Variants of a minibinder against a DUF600 family protein

The target is a DUF600 family protein with the sequence: MPDQAPYIEEAVRGLVRVAPEHWSQLTFTVSSTVDYSSQFLEVLLSDGSTTAAFAPITVTDAMDDLRHAMHVPGRGTWFTATLTVDRSSSHSIEFDYDSEPEFVPPPSPASFALDQEHFPRDDDHLPEWLRAKLAEAGDQAEPE

The starting minibinder has the sequence: SFVDPDLGITIIVREKDKALYGMVDVLGFQFFFRQKGPTDEKARKEFLQPQIDWAKDFARKNQ

In silico complex, binder last:
Amino acid sequence: MPDQAPYIEEAVRGLVRVAPEHWSQLTFTVSSTVDYSSQFLEVLLSDGSTTAAFAPITVTDAMDDLRHAMHVPGRGTWFTATLTVDRSSSHSIEFDYDSEPEFVPPPSPASFALDQEHFPRDDDHLPEWLRAKLAEAGDQAEPE
Amino acid sequence: SFVDPDLGITIIVREKDKALYGMVDVLGFQFFFRQKGPTDEKARKEFLQPQIDWAKDFARKNQ
């Protein structure tokens, strides 16, 4: 597996760059397919209140590269990543390969079919929700 | 792009490097979407309309 650290470090740098002055913790959640991503950034401030921000495009790009690098042949890649950054300079990241991502709004089923084309999963690694999306994409294909 | 000040919605759609980006602010909640692929006017409308529909529904449920 390629080294994840450069991508994660670029994402952390980008998030810190846009963080408000008194931030104490950043929680960045991204859900992606090969052609679609949905993300949001929560900011915990030092006074205990929370706010939101738009992550820079460079963070989105770094997470796309990471998603590609974490592709496991026959097992796809992750759909959702959660990156937590503390002002104390520590960070952690969690990856979810199999849970249905909470896209809001959801992409079309074709986006999941395209993702399976780029990051194929063997049949025994298709979660039921993904199997359903792929079947829906087949039903929505325009007949010729 | 789309603005509905009564519902508190602002959506900015931008194009870069064969991708569409949607920056959605609805009642101060901020969401970011990116779709790679065609960026022509049809693609922009197909990208934007679901964000409008979702944001209106979100705003009405949270007022």

All structures and effects on binding described here are computed, and none has been tested by experiment.

(1) The first mutant is R34Y/W54V. In the binder's fourth strand, R34 makes a backbone hydrogen bond with target S37 and a salt bridge with target D64, while W54, in the binder's helix, rests against target V104. Predicted binding is about the same, so the starting sequence remains the working design. Y34 keeps the backbone bond, touches target S37, T60 and D64, and hydrogen-bonds to D64, while V54 meets target V104 and P105. These contacts may offset the lost salt bridge, though the two changes cannot be judged separately.

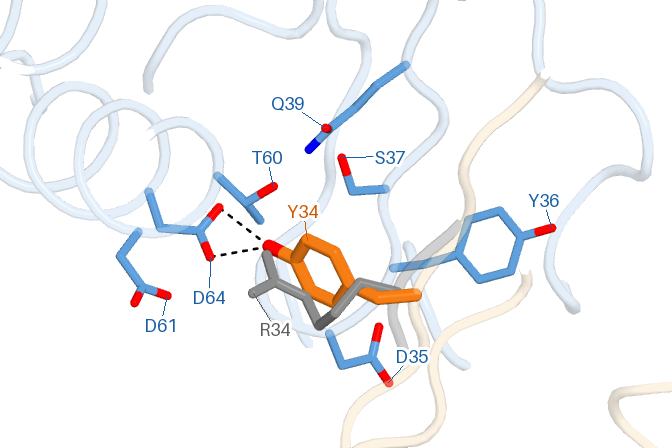
R34Y near target S37, T60 and D64, with the old side chain in gray, the new one in orange and target residues in blue. Here and below, any dashes link polar atoms that lie close in one sampled model; the discussion ignores those that don't recur across predictions.

(2) Q30K replaces a glutamine in the fourth strand that lies against target A52 and F54. The mutant comes out far ahead in the prediction and becomes the working design. K30 retains both contacts and adds target A53. Its long, flexible chain may fit this stretch closely, and its positive charge may suit a target rich in acidic residues, although no salt bridge appears.

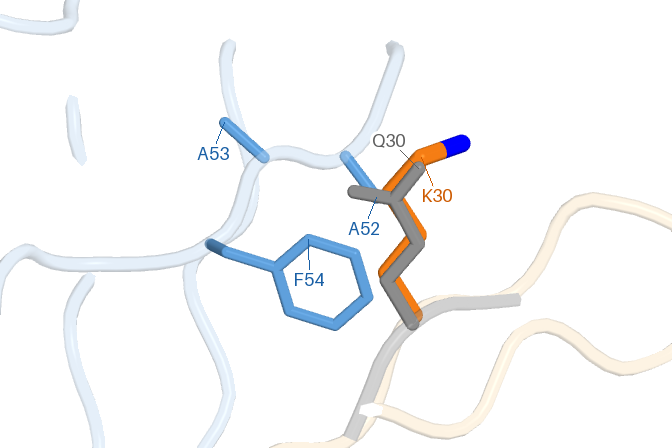
Q30K beside target A52, A53 and F54.

(3) F32L alters a fourth-strand residue that shares a backbone hydrogen bond with target Q39 and sits against target Q39 and F54. The modelled interface improves, and the change is kept. L32 preserves both interactions with Q39 but no longer reaches target F54. Losing a contact does not explain the gain; possibly a smaller, more adaptable side chain fits here more easily than a rigid ring.

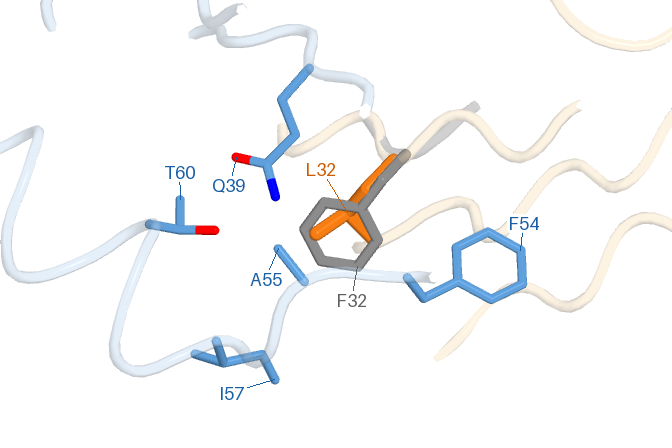
F32L with target Q39, F54 and their neighbors.

(4) K30S shortens the binder lysine that runs along target A52, A53 and F54. The modelled interaction gets weaker, so K30 stays. S30 still touches A53 and F54 but loses A52, and binder D25 gains a contact with target F54. Serine probably lacks the reach, or the charge, that lysine supplies.

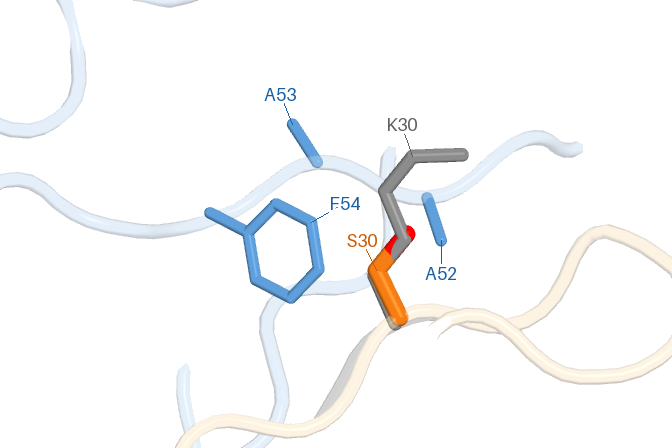
K30S next to target A52, A53 and F54.

(5) R34H exchanges the arginine that bonds with the backbone of target S37 and pairs with target D64. This change is predicted to impair binding and is dropped. H34 holds the backbone bond and touches target T60, but has no interaction with D64. The likely cost is a salt bridge lost with no new side-chain hydrogen bond in its place.

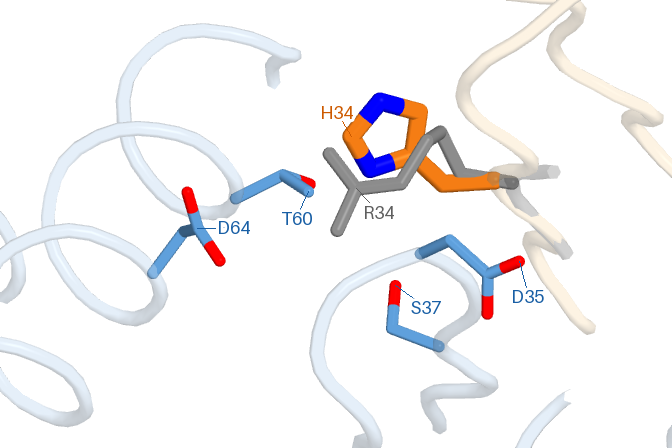
R34H among target D35, S37, T60 and D64.

(6) K30I puts isoleucine where the binder's lysine meets target A52, A53 and F54. The mutant falls far behind in the prediction, and the working design is unchanged. I30 touches the same residues, so the contacts alone do not account for the result. Loss of the charge may contribute, as may branching at the beta carbon, which places bulk close to the backbone.

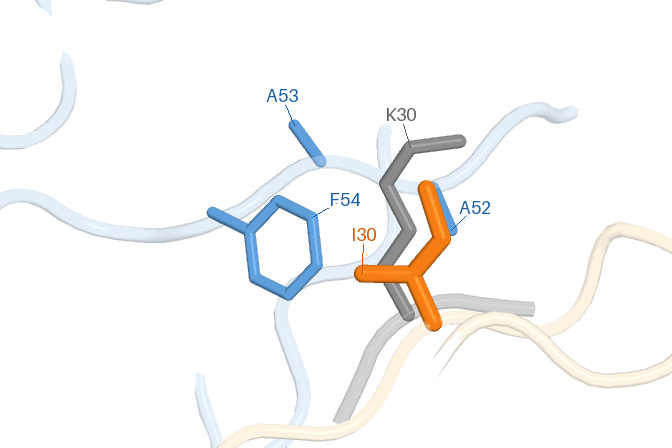
K30I alongside target A52, A53 and F54.

(7) K30L/W54L replaces that same lysine together with the helix tryptophan, which in the working design contacts target V104 and P105. The modelled interface deteriorates, and neither change is retained. Each leucine keeps the partners of the residue it replaces. Removal of the lysine is a plausible cause, given mutants 4 and 6, but its effect cannot be separated from that of W54L.

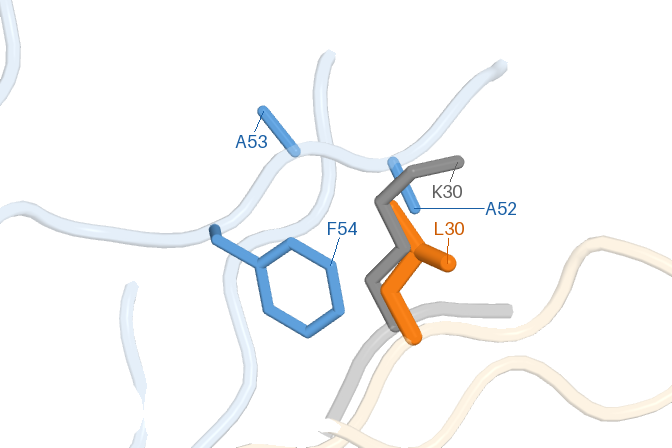
K30L with target A52, A53 and F54.

(8) K30T substitutes a small polar residue for the lysine lying across target A52, A53 and F54. Predicted binding is much weaker, and K30 is again retained. The binder cannot be placed reliably on the target, so no new contacts can be described. Threonine and isoleucine are both beta-branched and both fare worse than serine, which suggests that this shape is unfavorable here even though it generally suits strands.

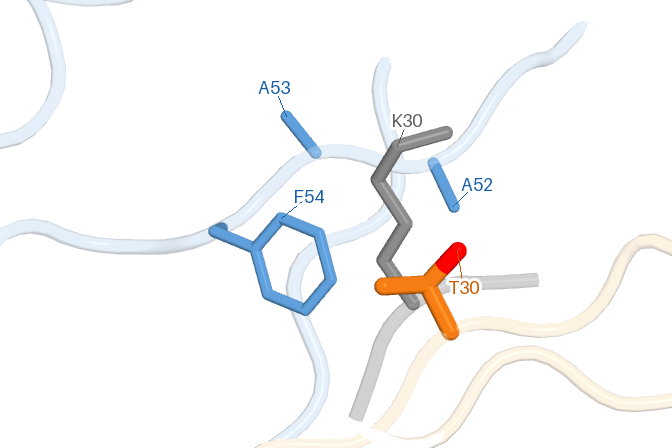
K30T shown with target A52, A53 and F54.

(9) R14F/R34S removes two binder arginines: R14, in the second strand, has no consistent target contact, while R34 bonds to the backbone of target S37 and forms the salt bridge with target D64. The pair is predicted to improve binding, and both changes enter the working design. F14 settles against target I57, which binder Y21 also touches. S34 gives up the salt bridge, keeps the backbone bond and adds a side-chain hydrogen bond to target S37. The gain could come from the new hydrophobic contact, the new hydrogen bond or both.

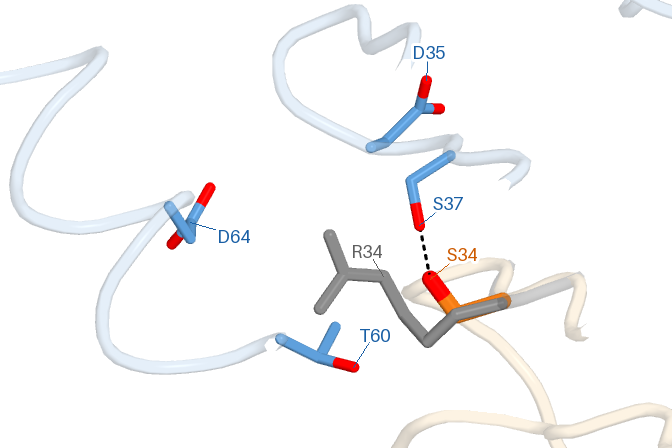
R34S near target D35, S37, T60 and D64.

(10) F31L trims the fourth-strand phenylalanine that leans on target F40. The prediction hardly moves, and F31 stays. L31 maintains the contact with F40, while binder W54 loses its contact with target P105. A sizeable hydrophobic side chain seems sufficient here, with or without a ring.

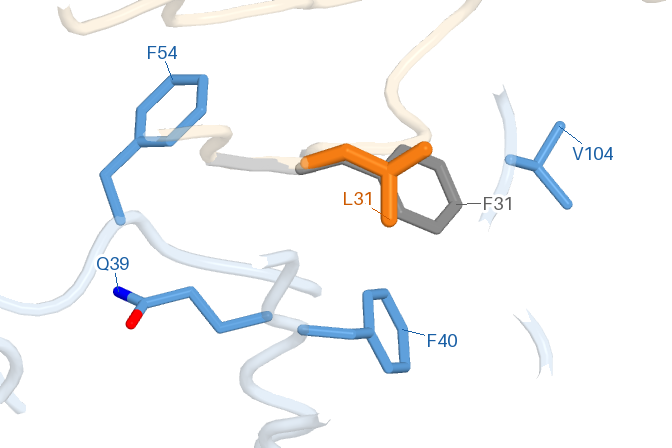
F31L beside target F40 and V104.

(11) F33I changes the fourth-strand residue that contacts target S38, V104 and P105. The modelled interaction gets stronger, and this mutant becomes the working design. I33 lies against target Y36 instead, and binder F31 now reaches target V104. Isoleucine's preference for strands may help at this position, and removing the ring may leave room for F31 to approach V104.

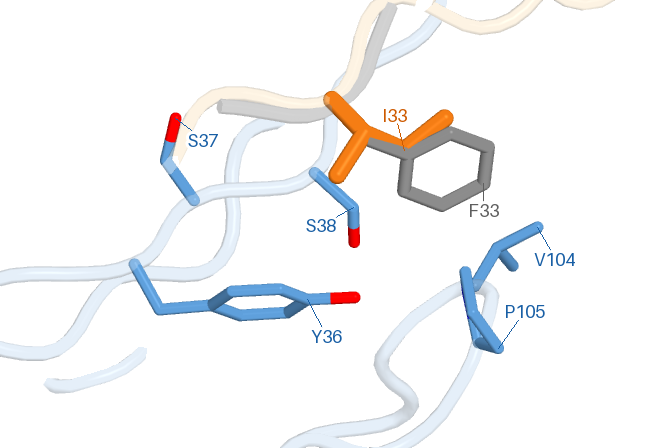
F33I with target Y36, S38, V104 and P105.

(12) M23G removes a side chain in the binder's third strand that rests on target F54. The mutant comes out about level in the prediction and is not adopted. G23 only grazes F54, which suggests that the methionine contact contributes little, perhaps because binder K30 also covers that ring.

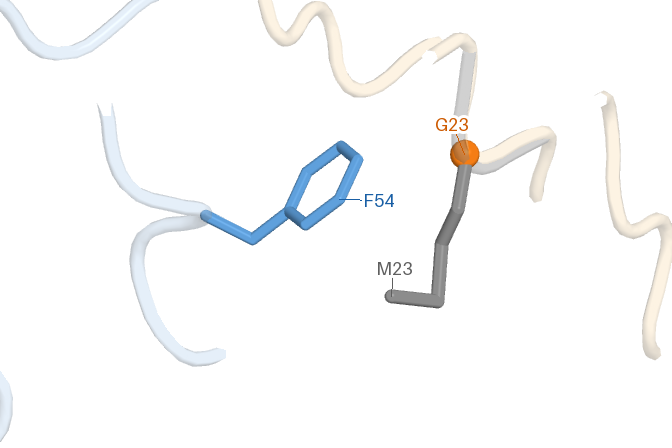
M23G next to target F54.

(13) F2Y adds a hydroxyl to a first-strand residue that makes no lasting contact with the target. Predicted binding is essentially unchanged, and F2 is kept. Y2 does not engage the target either, as expected of a conservative change outside the interface.

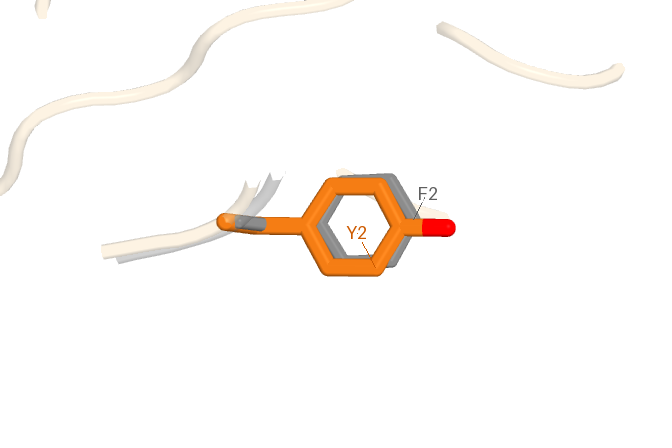
F2Y, with no target residue near enough to be drawn.

(14) L32M replaces the leucine that touches target Q39 and hydrogen-bonds to its backbone. The modelled interface is about as good as before, so L32 remains. M32 reproduces both interactions, consistent with a site that accepts a medium-sized, nonaromatic hydrophobic residue.

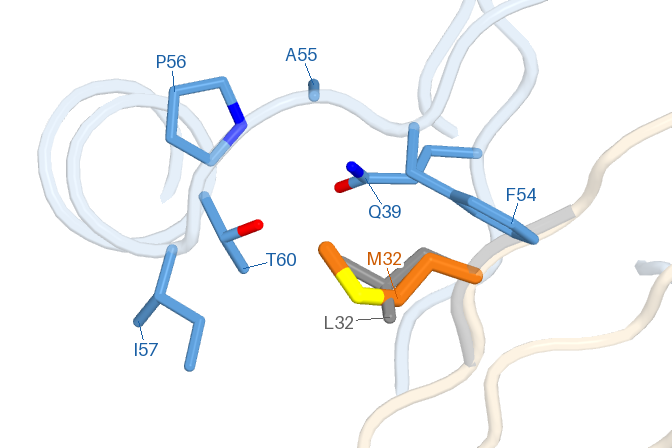
L32M among target Q39, F54, I57 and T60.

(15) M23L places leucine where the binder's methionine meets target F54. There is no appreciable difference in the prediction, and the working design keeps M23. L23 makes the same contact. Together with the glycine mutant, this points to a tolerant position.

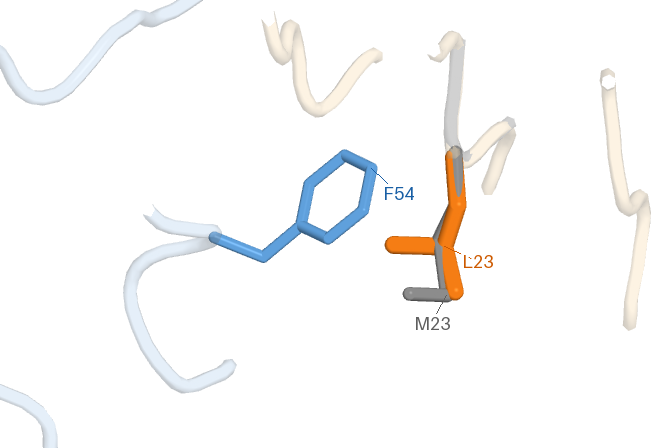
M23L beside target F54.

(16) F31P/L32F alters adjacent binder residues: F31 contacts target F40 and V104, and L32 lies against target Q39 and bonds to its backbone. The modelled interface deteriorates sharply, and both changes are discarded. No dependable arrangement of the complex emerges. Proline lacks a backbone NH and tends to distort strands, so it may disrupt pairing with the target. However, phenylalanine at binder position 32 is already less favored than leucine (mutant 3), so the loss cannot be assigned to proline alone.

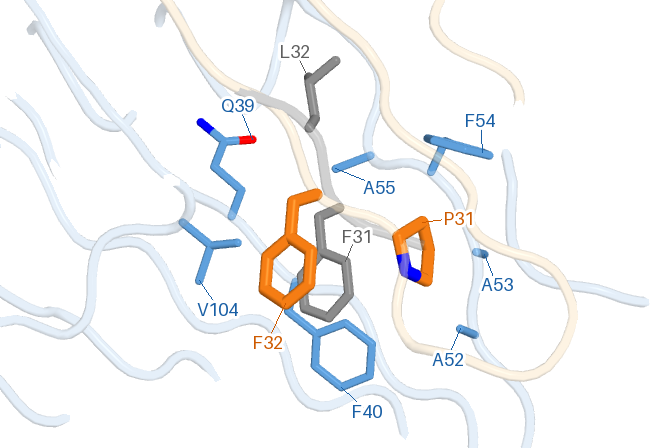
F31P/L32F with target Q39, F40, F54 and V104.

(17) D25G/L32S changes a third-strand aspartate that only brushes target F54, along with the leucine that pairs with and rests against target Q39. The mutant comes out behind in the prediction and is not carried forward. G25 remains marginal to F54. S32 keeps the backbone bond but loses the packing against Q39, and binder S34 loses its side-chain hydrogen bond to target S37. These losses make L32S the likelier cause, though neither change is tested alone.

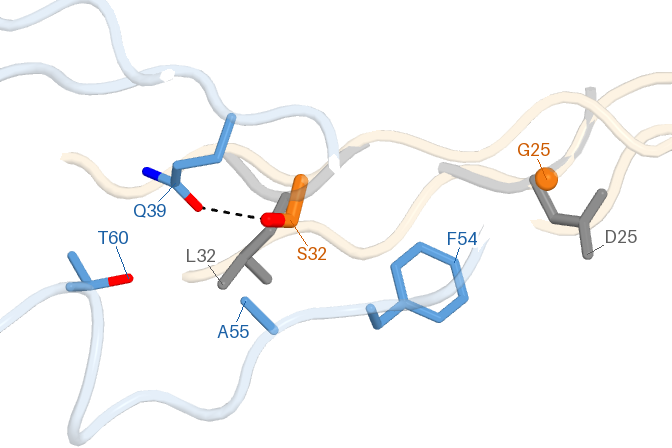
D25G/L32S near target Q39, F54, A55 and T60.

The best design overall is mutant 11, which carries R14F/Q30K/F32L/F33I/R34S. It comes out far ahead of the starting design in the prediction, and its interface is modelled with confidence.

Its sequence is: SFVDPDLGITIIVFEKDKALYGMVDVLGFKFLISQKGPTDEKARKEFLQPQIDWAKDFARKNQ

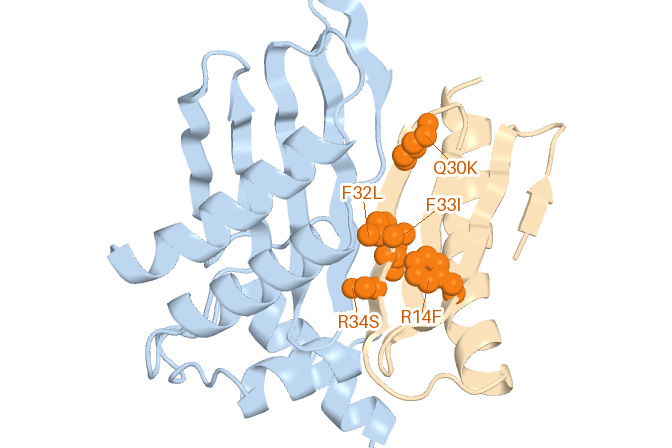
The final complex, with the target in pale blue, the binder in pale orange and the side chains that differ from the start as orange spheres.

Against this target, the predictions favor a binder strand that pairs with the target's backbone, with binder positions 32, 34 and 36 hydrogen-bonded to target Q39, S37 and D35, respectively. The clearest side-chain preference is for lysine at binder position 30, across target A52, A53 and F54. Along the same strand, the predictions favor phenylalanine or leucine at 31 against target F40, leucine or methionine at 32 against target Q39, and isoleucine over phenylalanine at 33, beside target Y36. Position 34 appears to benefit from a side chain that makes a polar bond to the target. Serine there is favored in combination with binder F14, which joins binder Y21 on target I57.

The modelled interface also includes binder Q35 against target Y36, a salt bridge from binder K36 to target D64, and helix residues P50, Q51 and W54 over the target loop bearing V104 and P105, although none of these is varied on its own. Binder positions 2 and 23 tolerate the changes tried. The predictions argue against replacing binder K30, above all with a beta-branched residue, and against phenylalanine at 32 or histidine at 34. With less certainty, because each appears only alongside another change, they also disfavor serine at 32 and proline at 31 in the pairing strand.